# Mutating a nanobody against an AlpA-family transcriptional regulator

The target is an AlpA-family transcriptional regulator from Pseudomonadota, or possibly one domain of it: MAQRTDTSTIPDALKNFDSLPDSANVRQSVVQGLVGCSAATVWRMVKRGSLPAPRKLSERVTTWNVGELRKALAE

The starting binder is a 117-residue nanobody: QVQLQESGGGLVQAGGSLRLSCKASGISSRILRTTWYRQAPGKERELVALILGRGGTETVDSVKGRFTISRDNVQNTVYLEMNNLKPEDTAVYYCNALLSRGFQQYWGQGTQVTVSS

The predicted pose of the binder on its target:
């Protein structure tokens, strides 16, 4: 076994999430890492209200607010 | 010294049931979510189910209606109840927890589930 793909793909932005201010925004890959799920599951949770809705900074850039993510995960 | 320990795996005939447990010890901060993954030989690790600290749950379509995730906050244990098991469910099952202090992830060592036809 040459390598473990799941270990090598853990996003660095997730490792730094704790240091981000509540006003910061992160992309979908960080949200997927926080929840531990696929893109499809992220969107299902947004639709159900378990995760906050994202904001589009541009046509190509969809982000989530860090403060809202912290609130959605914590009780 | 946060540790996750999976248990409850084993050999079962198709159509059978198992309940996996993921017990967390050494917890010094809140668990924000717990996920179950599985990895079959020659395949990539895949998500099976998750539960958020606020109680919301999700399961992937391939196990929807057959697997149920739940949590006992007193024992810091998350369960995966697996019903109507099929040979394609054969895999090592891992739990992963995200803790609030430092937003650090922890992995269990895995438990083998083998479903014979």
């Amino acid at each position: 076994m040459a390598q473990r793909t799941d270990t090598s793909t853990i996003p660095d932005a997730l490792k730094n999430f704790d240091s981000l201010p509540d006003s910061a925004n992160v992309r979908q890959s960080v949200v997927q890492g926080l929840v531990g799920c696929s893109a499809a599951t992220v969107w299902r949770m947004v639709k159900r209200g378990s995760l906050p809705a994202p904001r589009k900074l541009s046509e190509r850039v969809t982000t989530w607010n860090v403060g809202e993510l912290r609130k959605a995960l914590a009780e | 010294q946060v540790q996750l320990q999976e248990s409850g795996g084993g050999l079962v005939q198709a159509g059978g049931s198992l309940r996996l447990s993921c017990k967390a010890s050494g917890i010094s901060s809140r668990i924000l979510r717990t996920t179950w993954y599985r990895q079959a030989p020659g395949k990539e690790r895949e998500l099976v189910a998750l539960i958020l600290g606020r109680g919301g749950t999700e399961t992937v379509d391939s196990v929807k209606g057959r697997f149920t995730i739940s949590r006992d906050n007193v024992q810091n244990t998350v369960y995966l109840e697996m019903n109507n098991l099929k040979p394609e469910d054969t895999a090592v099952y891992y739990c992963n927890a995200l803790l609030s202090r430092g937003f650090q992830q922890y992995w269990g060592q895995g438990t083998q589930v083998t479903v014979s036809s």

The target site combines hydrophobic helical residues, including Leu14, Phe17, Leu34, Val35, Met45, Ala72 and Leu73, with loop residues such as Cys37 and Ala74. Its charged residues include Asp18, Arg44, Arg48 and Glu75. Numbering is sequential along each chain and follows no antibody scheme.

All structures and binding effects are computed, and none has been tested experimentally. Each candidate is compared with the reference, the best design so far. The first reference is the starting nanobody, which cannot be placed reliably on the target.

## 1. R33F

With R33F in CDR1, predicted binding is reduced. An aromatic ring replaces a positive charge, but neither version docks convincingly, so contacts cannot explain the decline.

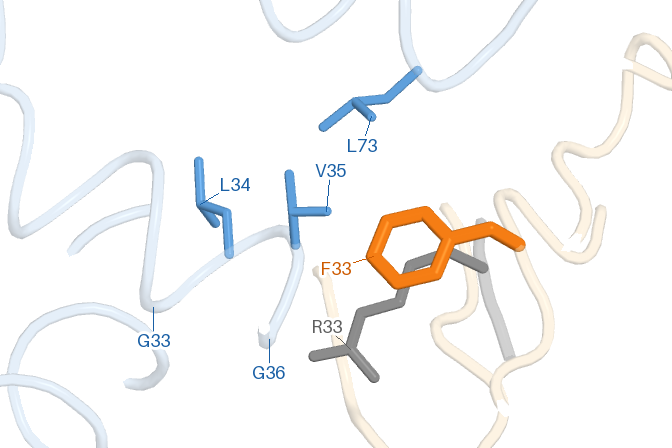
R33F is shown with the old side chain in gray, the new one in orange, and target Gly33, Leu34, Val35 and Leu73 in blue. Here and below, any dashes link polar atoms that lie close in one sampled model; a bond that most other predictions lack is treated as absent in the text.

## 2. R54M

R54M in CDR2 makes the modelled interaction weaker. Methionine keeps a long side chain without the charge, but the complex remains too uncertain to interpret.

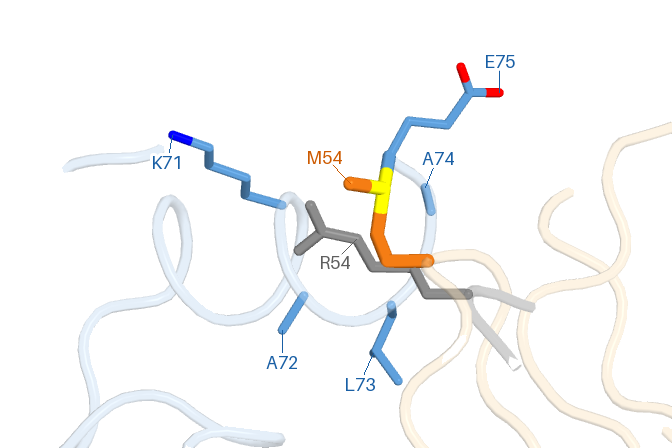
R54M is shown with target residues Lys71 to Glu75.

## 3. L32Y

After L32Y in CDR1, computed binding goes up sharply. The nanobody now has a defined placement, with its Tyr32 resting against target Phe17 and Leu73. The broad ring probably covers this hydrophobic patch better than leucine. This candidate becomes the reference.

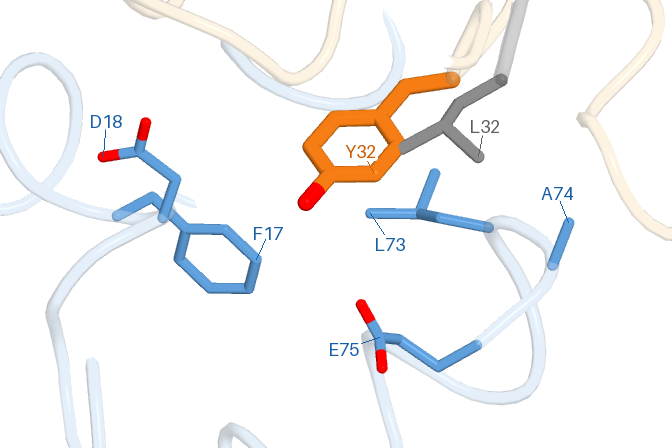
L32Y is shown with target Phe17, Asp18 and Leu73.

## 4. R33K

R33K greatly reduces predicted binding. In the reference, binder Arg33 lies against target Val35 and hydrogen-bonds to the backbone of target Gly33, Leu34 and Val35. With lysine, no reliable complex emerges. Since the charge is conserved, the site appears to need the reach and spread of donors in arginine's guanidinium group.

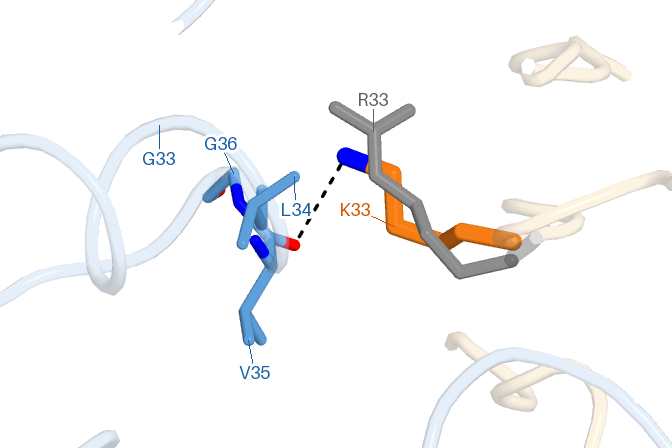
R33K is shown with target residues Gly33 to Gly36.

## 5. G53H

The modelled interaction gets much weaker with G53H in CDR2. Binder Gly53 only grazes target Ala72, Leu73 and Ala74, yet histidine leaves the placement uncertain. There may be no room for a side chain, or the loop may need glycine's backbone freedom.

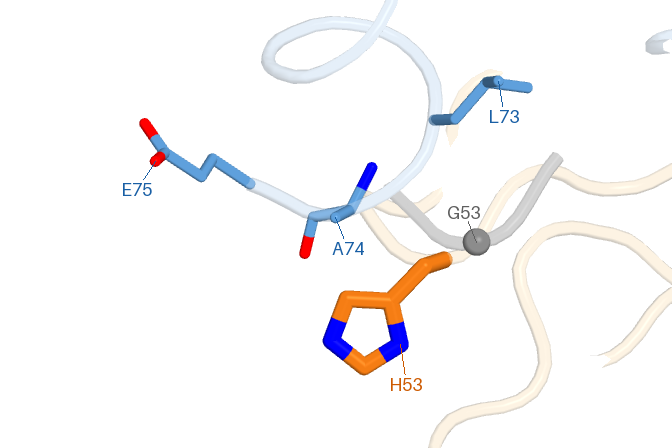
G53H is shown with target Leu73, Ala74 and Glu75.

## 6. G53W and R54M

Combining G53W and R54M sends computed binding far down. In the reference, binder Arg54 contacts target Ala72 and their backbones share a hydrogen bond; the candidate has no dependable placement. Bulk at binder position 53 is a plausible cause, although methionine may contribute.

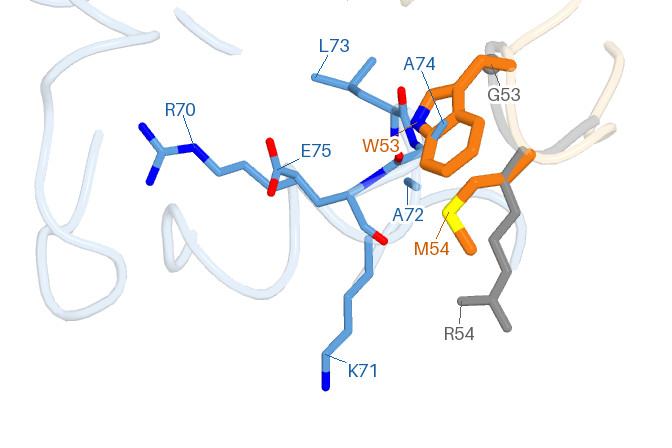
G53W and R54M are laid onto the earlier design's pose, with target residues Arg70 to Glu75.

## 7. G53L

Predicted binding is strongly reduced by G53L. Where glycine skimmed the target's C-terminal segment, leucine leaves the docking unresolved. An aliphatic side chain thus fares like histidine, suggesting a constraint of space or conformation rather than polarity.

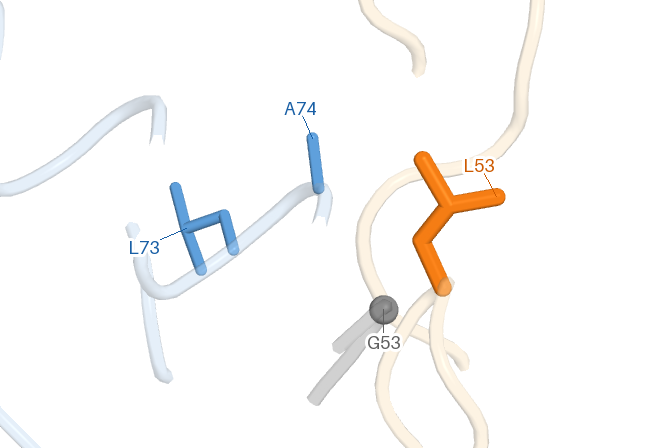
G53L is shown with target Leu73 and Ala74.

## 8. R54H and R101S

R54H, paired with R101S in CDR3, makes the modelled interaction far weaker. Binder His54 keeps the contacts with target Ala72 and adds packing and a hydrogen bond at target Ser50, the bond going to its backbone. Binder residue 101 only brushes target Asp18 in either form. These contacts do not explain the loss, and neither mutation can be singled out.

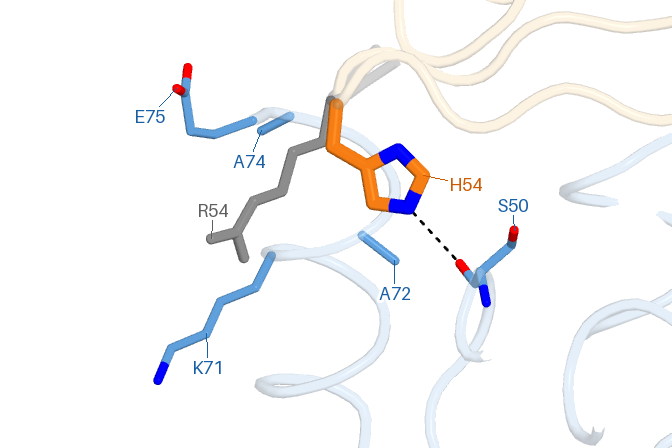
R54H is shown with target Ser50, Lys71 and Ala72.

## 9. R54G

With R54G, predicted binding is improved. Binder Gly54 gives up arginine's packing against target Ala72 but retains the hydrogen bond between their backbones. That side chain therefore seems dispensable, and glycine may let the loop settle more comfortably. R54G joins L32Y in the reference.

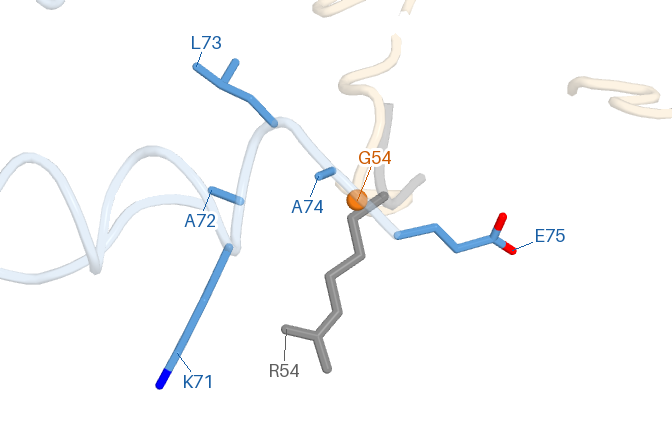
R54G is shown with target residues Lys71 to Glu75.

## 10. L50I and F103G

Together, L50I in CDR2 and F103G in CDR3 make computed binding go up. Binder residue 50 stays against target Val35 while exchanging target Met45 for Cys37. Binder Phe103 had covered target Ile10, Leu14 and Gly33, whereas glycine only skims target Leu14 and Lys15.

Elsewhere, binder Tyr32 gains a hydrogen bond to target Asp18, and binder Leu52 meets target Ala72. A small reseating may outweigh the lost aromatic contacts, though neither mutation can be credited alone. Both are carried forward.

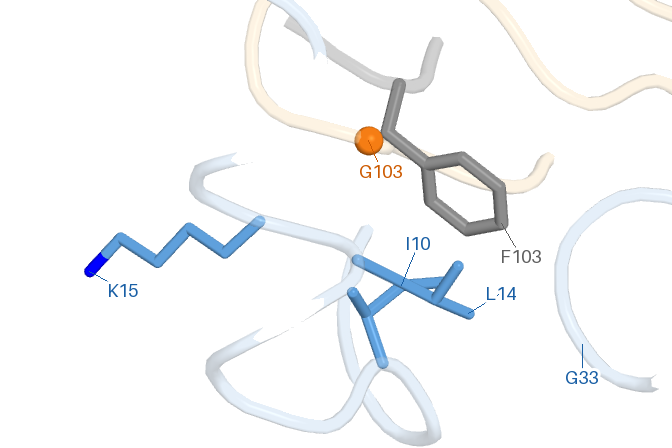
F103G is shown with target Ile10, Leu14, Lys15 and Gly33.

## 11. L98F and Q105L

L98F and Q105L, both in CDR3, reduce predicted binding. Binder Phe98 adds target Leu14 to the existing Leu34 contact, and binder Leu105 reaches target Ile10 where glutamine had no stable partner. However, binder Tyr32 loses its bond to target Asp18, and binder Leu52 leaves target Ala72. The added packing may compromise the fit elsewhere.

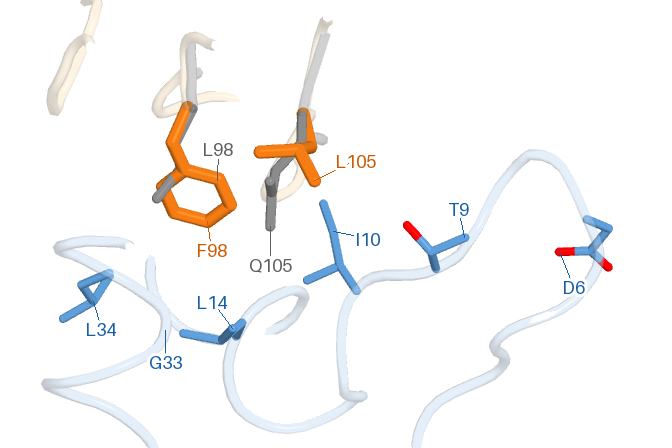
L98F and Q105L are shown with target Ile10, Leu14 and Leu34.

## 12. Q105F

With Q105F, computed binding goes down. Unlike glutamine, the ring settles against target Ile10. Target Asp18 also gains packing from binder Tyr32 and hydrogen bonds from the backbone of binder Arg101 and Gly102. The salt bridge between binder Arg71 and target Glu75 disappears, however, which may outweigh these gains.

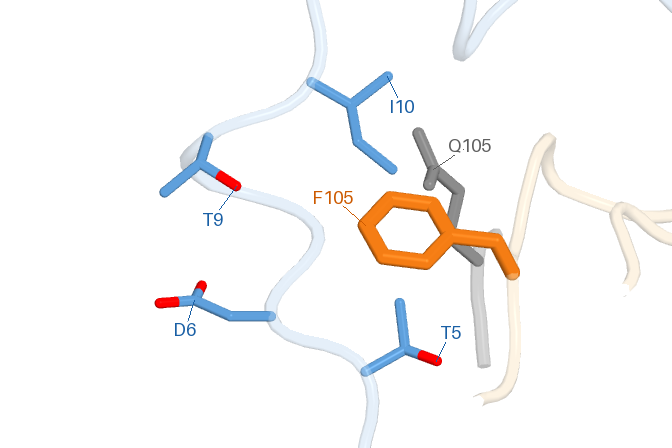
Q105F is shown with target Thr5, Asp6, Thr9 and Ile10.

## 13. Y32L

The reversion Y32L makes the modelled interaction weaker. Leucine still reaches target Leu73 but loses Phe17 and Asp18, and binder Arg71 no longer pairs with target Glu75. New backbone bonds from CDR2 to target Ala74 and Glu75, and packing of binder Glu58 against target Arg48, apparently fail to compensate.

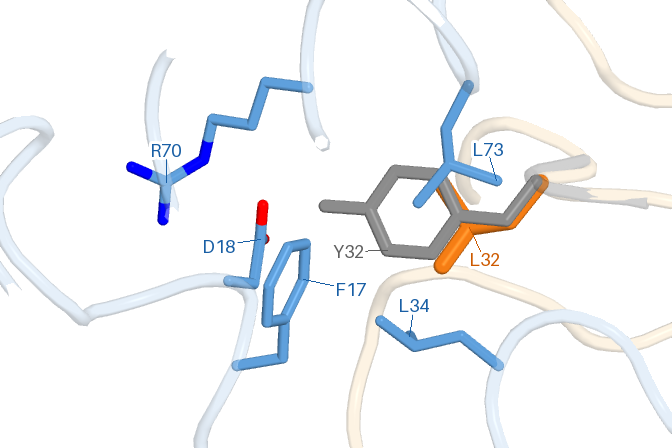
Y32L is shown with target Phe17, Asp18 and Leu73.

## 14. L98Y

Predicted binding is reduced by L98Y. Tyrosine preserves the contact with target Leu34, leans against target Leu14 and hydrogen-bonds to its backbone. These gains leave the decline unexplained, although both candidates with an aromatic residue here fall below the reference.

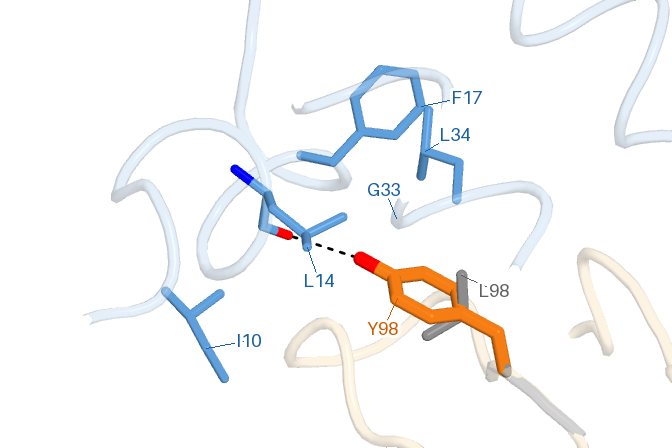
L98Y is shown with target Leu14, Phe17 and Leu34.

## 15. Y32H and I50W

With Y32H and I50W, computed binding goes down steeply. In the reference, binder Tyr32 engages target Phe17, Asp18 and Leu73, and binder Ile50 meets target Val35 and Cys37; the candidate cannot be placed reliably. Histidine offers less hydrophobic surface and tryptophan may crowd the interface, but their effects are not separable.

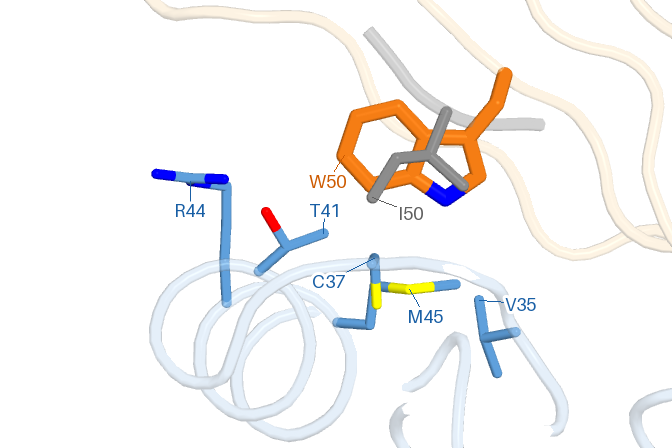
I50W is shown with target Val35, Cys37 and Met45.

## 16. Y32F and G53I

Y32F with G53I leaves the modelled interaction much weaker, and the complex becomes ill defined. Phenylalanine lacks the hydroxyl for bonding to target Asp18, while isoleucine adds bulk where glycine skirted target Ala72 to Glu75. Earlier results implicate binder position 53, but the hydroxyl's contribution remains unknown.

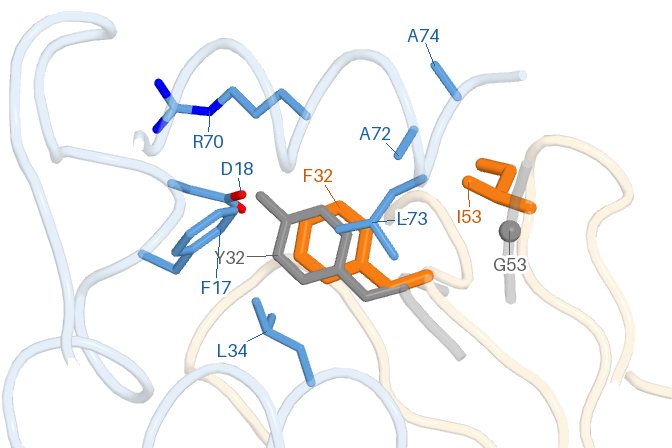
Y32F and G53I are shown with target Phe17, Asp18, Leu73 and Ala74.

## 17. Y32L and G54S

Y32L and G54S together greatly reduce predicted binding. Binder Leu32 again retains only target Leu73. Binder Ser54 contacts target Ala72 and bonds to its backbone, while the main-chain pairing shifts to target Ala74. Binder Arg33 and Glu58 gain packing with target Leu34 and Arg48, respectively, but binder Leu52 loses target Leu51. The decline exceeds that of Y32L alone, suggesting that serine adds a cost, perhaps by displacing CDR2.

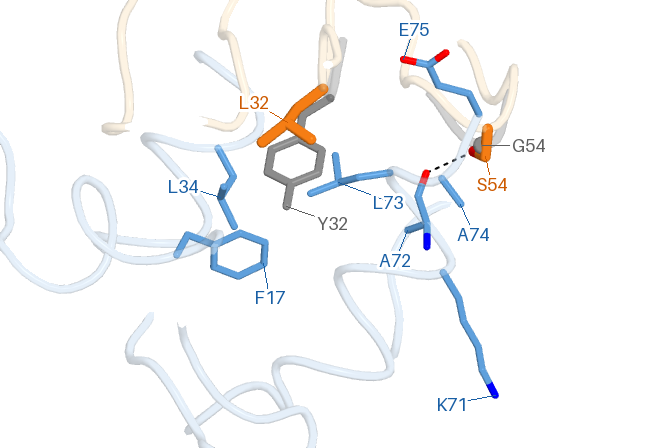
Y32L and G54S are shown with target Phe17, Ala72, Leu73 and Ala74.

## 18. G53L and G102E

When G53L accompanies G102E in CDR3, computed binding goes down markedly. Both glycines made only glancing contacts, binder Gly102 with target Leu14 and Lys15, and no trustworthy placement survives their replacement. G53L alone was damaging in an earlier reference and could account for this, leaving glutamate's effect unresolved.

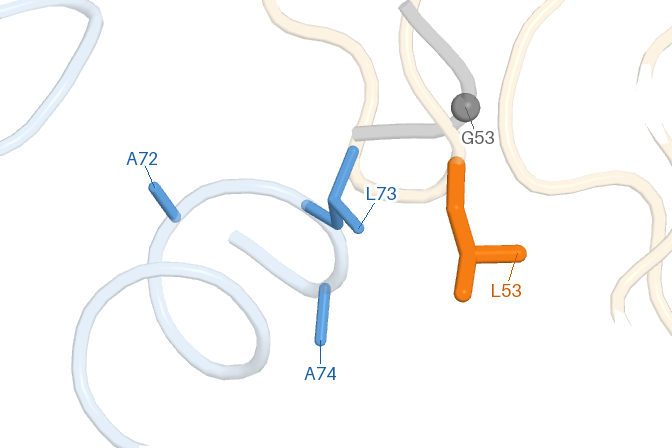
G53L is shown with target Ala72, Leu73 and Ala74.

## The final design and what the target favors

The best design is candidate 10, carrying L32Y, L50I, R54G and F103G, with a confidently modelled interface and predicted binding greatly improved over the start: QVQLQESGGGLVQAGGSLRLSCKASGISSRIYRTTWYRQAPGKERELVAIILGGGGTETVDSVKGRFTISRDNVQNTVYLEMNNLKPEDTAVYYCNALLSRGGQQYWGQGTQVTVSS

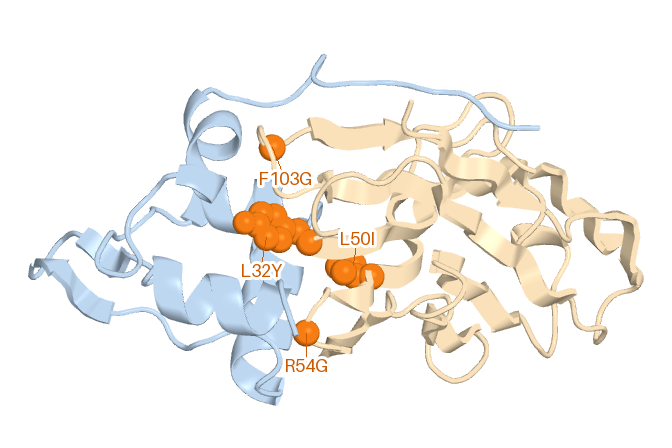
The final complex is shown with the target in pale blue, the binder in pale orange, and side chains that differ from the start as orange spheres.

The predictions favor tyrosine at binder position 32, offering a ring to target Phe17 and Leu73 and a hydroxyl to Asp18. At position 33 they favor arginine, which bonds to the target backbone from Gly33 to Val35. CDR2 does best with glycines at 53 and 54 beside the target's C-terminal segment. Medium aliphatic side chains supply further packing, with binder Ile50 and Leu52 around target Val35, and binder Leu98 against target Leu34.

Polar contacts not mutated here complete the model: binder Glu58 forms salt bridges with target Arg44 and Arg48, binder Arg71 and Asn73 engage target Glu75, and binder Tyr37 bonds to the backbone of target Gly36.

The predictions disfavor lysine at binder position 33, bulky residues at 53, and aromatic residues at 98 or 105. Against this target, added contacts do not by themselves improve computed binding, and a smaller side chain can be the better choice.